Interviewer: A phenylalanine stands out in one loop of the target, an IrrE N-terminal-like domain-containing protein. How does this 64-residue minibinder meet it?

Target: MGKYEELIIQNNHLHICDSFELPGMFKGFYDNGVILIDKNLSNAKKLEILSEELAHHEITYGNILNVNDIQNKKYELKARRLSSERIITLKGIIDAFKHGVQNLYELACFFEVTEQFILETLEHYKQKHGYSVCCDGYIIQFEPLHVFEHKN

Starting binder: MSREERASQILVRLLRRMRRAGGGIDDFDAAVDAIMDLLGVENIDLLRDNPEFTEVEEEYRSAR

Designer: That is the target's Phe26, contacted by the binder's first helix, which also crosses Phe29 and Asp31 on a strand. The second helix covers the target's Phe20, His15 and Cys17. Every structure and outcome here is a computed prediction, with no laboratory measurement behind it.

Interviewer: Take the mutant L14Y/A31V. The binder's Leu14 rests on the target's Phe26, Phe29 and Leu36, and its Ala31 on Phe20.

Designer: It comes out far behind in the prediction. Tyr14 loses Leu36, and Val31 trades Phe20 for Pro23. The larger side chains may unseat the helices, though I can't separate their effects.

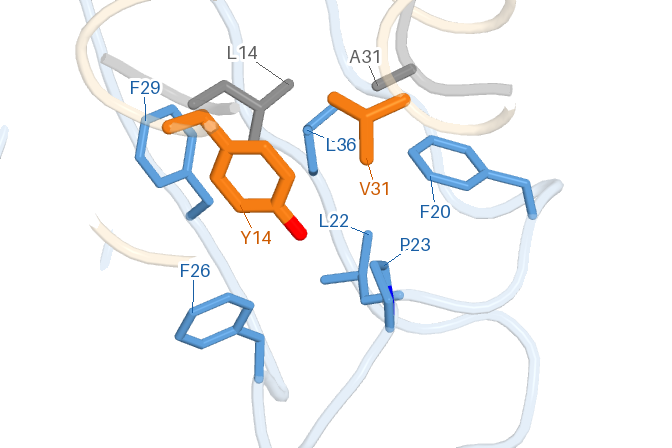
L14Y/A31V near target Phe20, Pro23, Phe26, Phe29 and Leu36, with old side chains gray, new ones orange and the target blue. The close-ups each come from a single predicted structure, whose polar contacts are dashed; the text follows the consensus of the predictions, so the two can differ.

Interviewer: What about A21E/A30D? The binder's Ala21 touches Pro23, while Ala30 only grazes Phe20.

Designer: The modelled interaction gets stronger, making this the working design. The binder's Glu21 adds Phe26 and a hydrogen bond to Met25's backbone, and Asp30 settles against Phe20. Longer reach may help at either position.

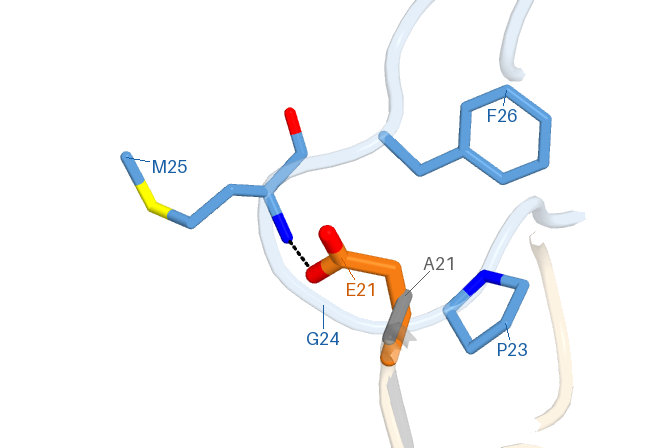
A21E beside target Pro23, Gly24, Met25 and Phe26.

Interviewer: And D27H? In the second helix, Asp27 skims the target's Glu21 and Pro23.

Designer: That is expected to enhance affinity, so it carries forward. His27 contacts both and hydrogen-bonds to the target's Glu21, probably replacing repulsion between acids with a complementary pairing.

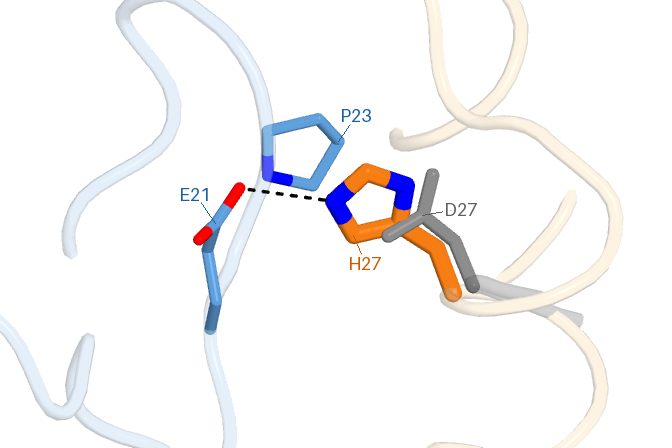
D27H with target Glu21 and Pro23.

Interviewer: Consider R6E/M18E. The binder's Arg6 hydrogen-bonds to Asn32's backbone, and Met18 lies against Pro23 and Phe26.

Designer: The modelled interaction gets much weaker. Glu6 still bonds to Asn32, but Glu18 hardly reaches the loop, and the binder's Ile10 loses Phe29 and Asn32. A charge likely suits Met18's hydrophobic surroundings poorly, though either substitution could contribute.

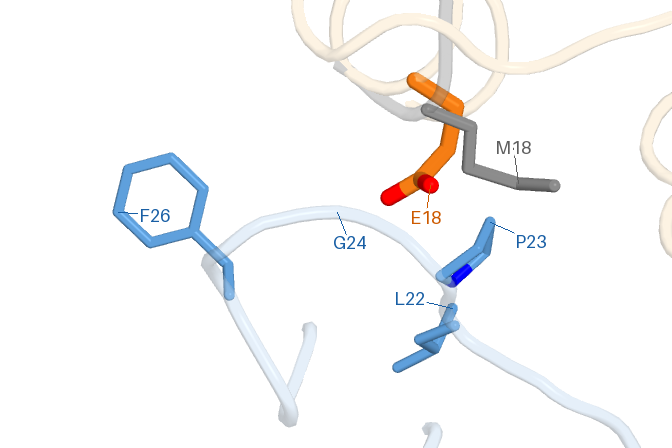
M18E near target Leu22, Pro23, Gly24 and Phe26.

Interviewer: How does R6H treat that backbone bond to Asn32?

Designer: The prediction is essentially level, and Arg6 stays. Histidine makes the same bond, suggesting arginine isn't essential there.

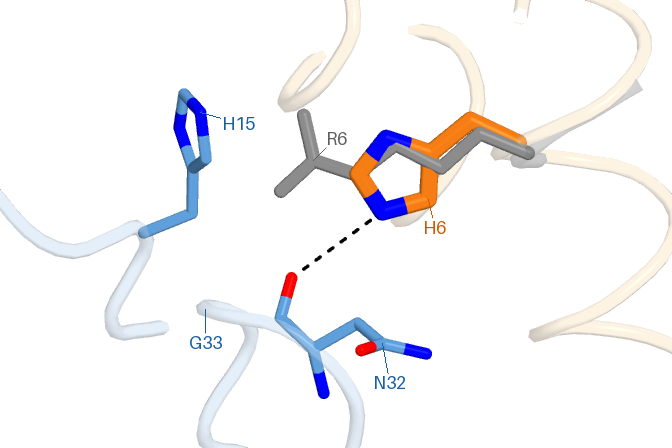
R6H near target His15, Asn32 and Gly33.

Interviewer: What does L14M do where leucine meets Phe26, Phe29 and Leu36?

Designer: It is expected to reduce affinity. Met14 loses Phe26, and the binder's His27 lets go of the target's Glu21. A longer, unbranched chain may shift how the helices sit.

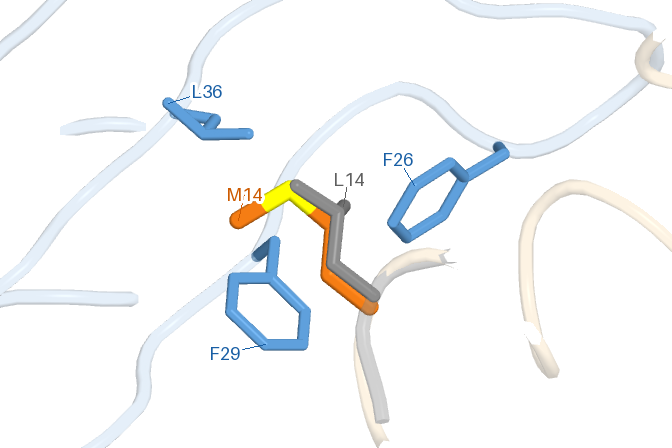
L14M with target Phe26, Phe29 and Leu36.

Interviewer: Then D30Y/L38F. The binder's Asp30 touches Phe20; its Leu38 contacts His15 and Cys17, with a backbone hydrogen bond to His15.

Designer: This mutant comes out behind in the prediction. Tyr30 keeps Phe20 and Phe38 adds Val34, but the binder's Ala31 leaves Phe20 and His27 loses its glutamate partner. The rings may displace the second helix.

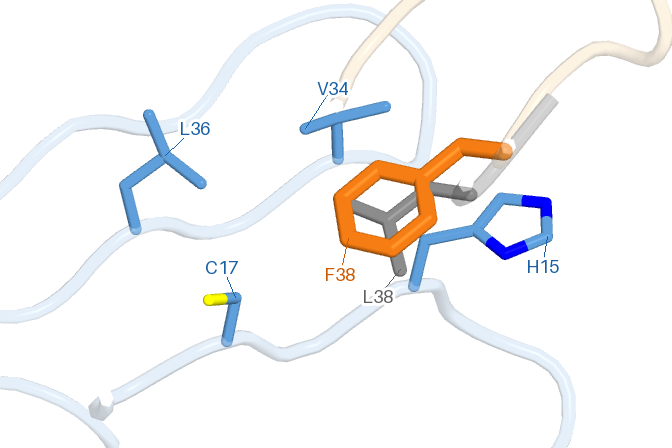
L38F with target His15, Cys17, Val34 and Leu36.

Interviewer: And R13K/A31V? The binder's Arg13 forms a salt bridge with Asp31, and its Ala31 sits on Phe20.

Designer: The modelled interaction gets weaker. Lys13 preserves the bridge and adds Phe29, and Val31 stays on Phe20, yet His27 loses the target's Glu21. Valine may crowd that helix, but it isn't tested alone.

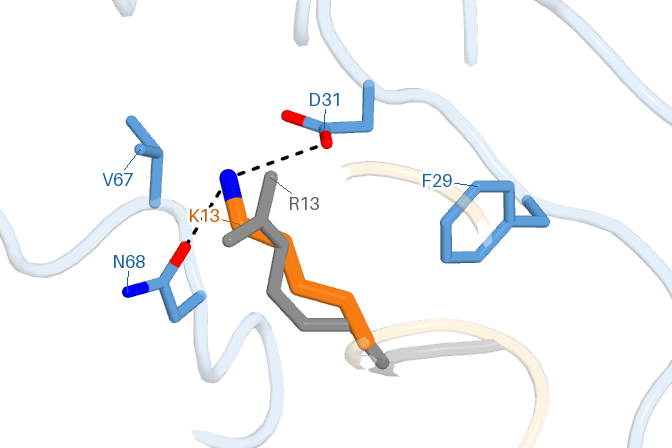
R13K near target Phe29, Asp31, Val67 and Asn68.

Interviewer: What of E21L/A34P? The binder's Glu21 spans Pro23, Met25 and Phe26, and Ala34 touches Phe20.

Designer: Expect sharply reduced affinity. Leu21 retains only Phe26 and cannot make the side-chain bond to Met25. Pro34 still meets Phe20, but proline may distort the helix, and His27 loses its hydrogen bond.

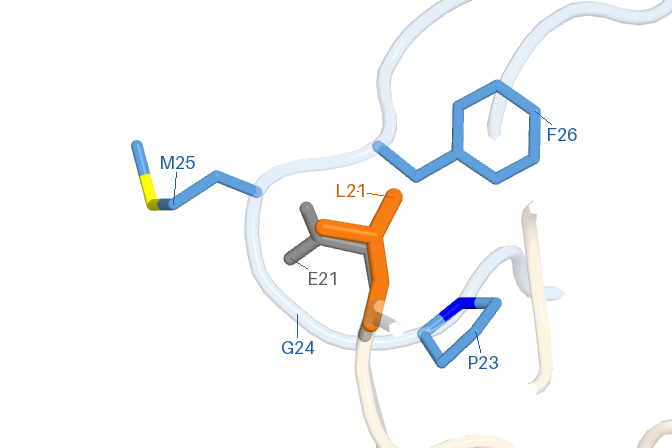
E21L beside target Pro23, Gly24, Met25 and Phe26.

Interviewer: Now R13K/L38M, changing the binder's salt bridge to Asp31 and its leucine over His15 and Cys17.

Designer: It comes out ahead in the prediction and becomes the working design. Lys13 again holds Asp31 and reaches Phe29. Met38 adds Val34, although the backbone bond to His15 is gone. Flexible methionine may fit these strands well, but the credit belongs to the pair.

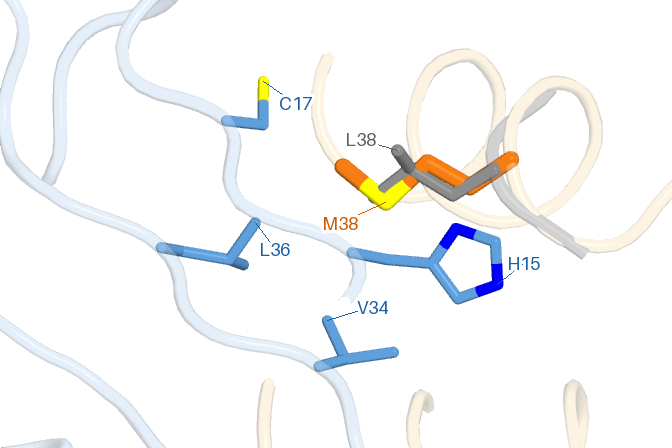
L38M with target His15, Cys17, Val34 and Leu36.

Interviewer: How about G23A/M38K? Gly23, in a binder loop, brushes Pro23, while Met38 covers His15, Cys17 and Val34.

Designer: The modelled interaction gets far weaker. Ala23 rests on Pro23, and Lys38 hydrogen-bonds to His15 and Ile16 but gives up Val34. The binder's Glu21 also touches Met25 less. Charge may be unwelcome at 38, or the loop may need glycine's flexibility.

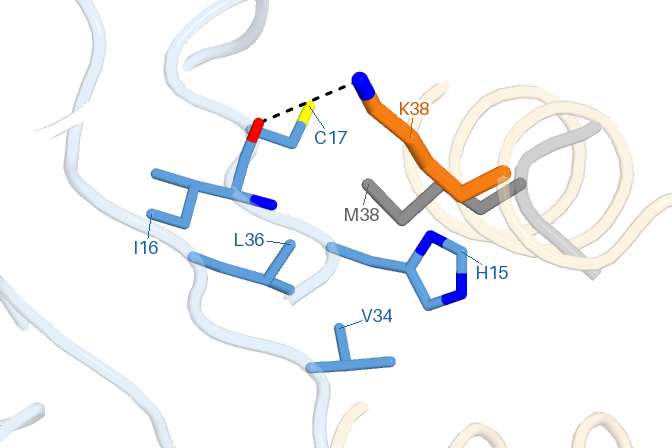
M38K with target His15, Ile16, Cys17, Val34 and Leu36.

Interviewer: And Q9N, where the binder's Gln9 just skirts Asp31?

Designer: Expected affinity is about unchanged, so Gln9 remains. Asparagine is equally distant, consistent with a peripheral position.

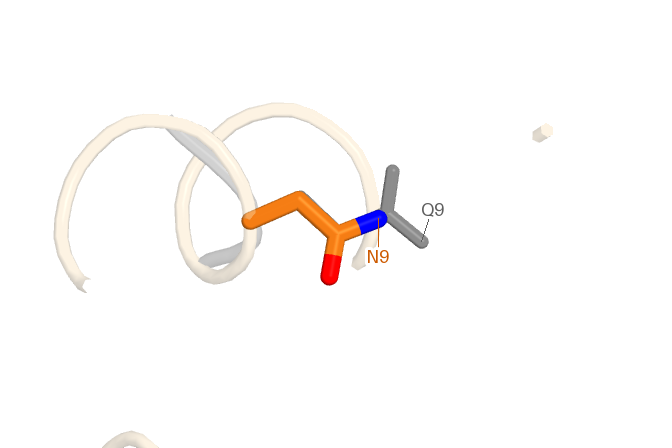
Q9N, with no target residue close enough to draw.

Interviewer: Take L14V/L39I. The binder's Leu14 lies on Phe26, Phe29 and Leu36, and Leu39 on His15.

Designer: It comes out roughly even in the prediction and isn't kept. Val14 loses Phe26, and Ile39 leaves His15, only grazing Val34. So losing Phe26 may not by itself explain the L14M result.

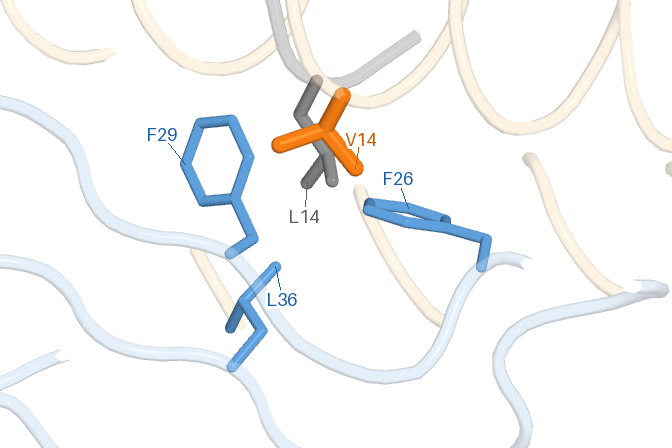
L14V with target Phe26, Phe29 and Leu36.

Interviewer: What happens with M1D/I10S? The binder's Met1 scarcely meets Asn32; Ile10 contacts Phe29, Asp31, Asn32 and Val34.

Designer: The pair is expected to reduce affinity. Asp1 has no stable contact, and Ser10 offers only a hydrogen bond to Asp31. Lost hydrophobic cover is a plausible cause, though serine isn't isolated.

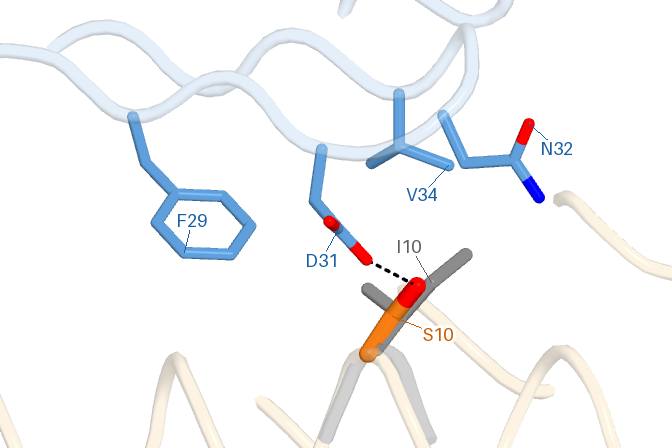
I10S with target Phe29, Asp31, Asn32 and Val34.

Interviewer: And I10T, replacing that same isoleucine over Phe29 and Val34?

Designer: The modelled interaction holds about steady, and Ile10 stays. Thr10 bonds to Asp31 as serine does but also keeps Phe29, presumably through its methyl group.

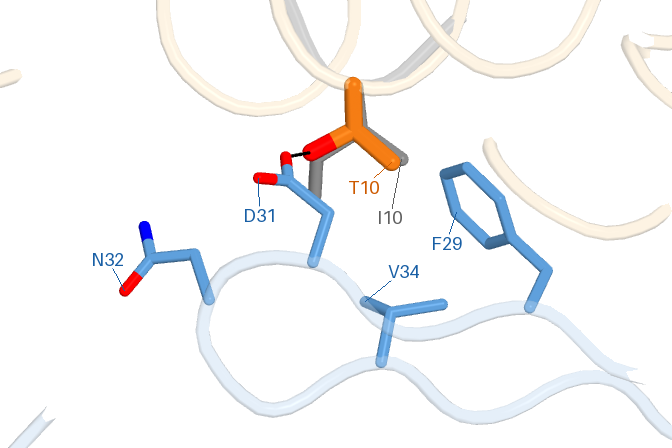
I10T with target Phe29, Asp31, Asn32 and Val34.

Interviewer: Consider L14F/E21D. The binder's Leu14 touches Phe26, Phe29 and Leu36, and its Glu21 bonds to Met25's backbone.

Designer: That comes out behind in the prediction. Phe14 adds Phe20 and Leu22, but the binder's Ile10 loses Phe29, and Asp21 misses Met25. The ring may crowd its neighbors, or aspartate may be too short.

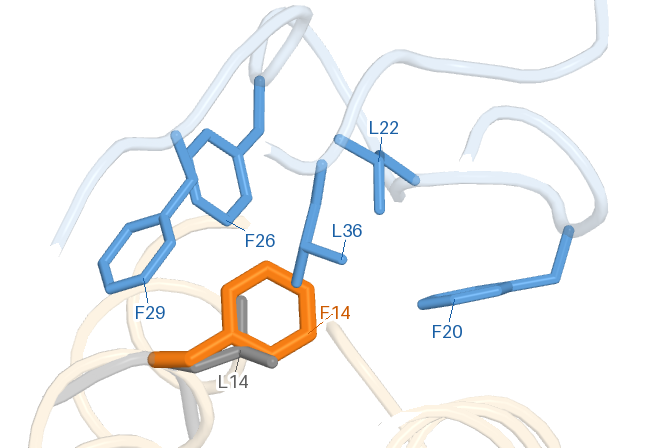
L14F with target Phe20, Leu22, Phe26, Phe29 and Leu36.

Interviewer: Which design is best overall?

Designer: The one carrying R13K/A21E/D27H/A30D/L38M. It comes out far ahead of the start in the prediction, with a confidently modelled interface.

Final binder: MSREERASQILVKLLRRMRREGGGIDHFDDAVDAIMDMLGVENIDLLRDNPEFTEVEEEYRSAR

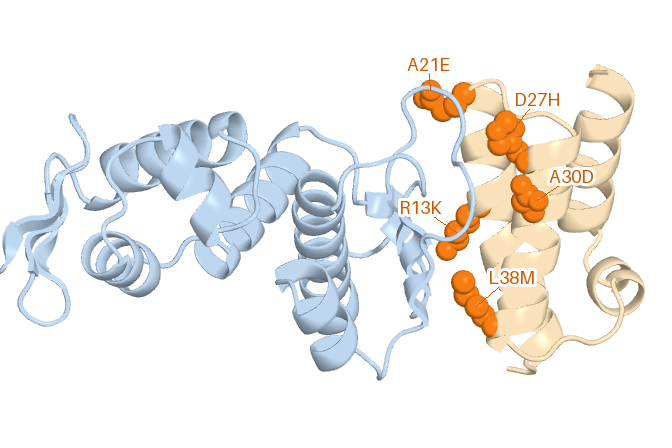
The final complex, with the target pale blue, the binder pale orange and changed side chains as orange spheres.

Interviewer: So what does this target want from a binder?

Designer: The predictions favor a hydrophobic center of modest size: binder Leu14 on target Phe26, Phe29 and Leu36, Met18 on Pro23 and Phe26, and Met38 on His15, Cys17 and Val34. Position 10 suits isoleucine or threonine against Phe29, and alanines at 31 and 34 fit against Phe20, alongside Asp30.

Around that center they favor polar partners: a positive residue at 13 for Asp31, a glutamate at 21 reaching Met25's backbone, and His27 for the target's Glu21. Positions 6 and 9 tolerate some change.

They argue against methionine at 14 and, less certainly because these substitutions come in pairs, against rings at 14, 30 or 38, charges at 18 or 38, serine at 10, valine at 31 and proline at 34. Extra contacts at one position can come with losses elsewhere.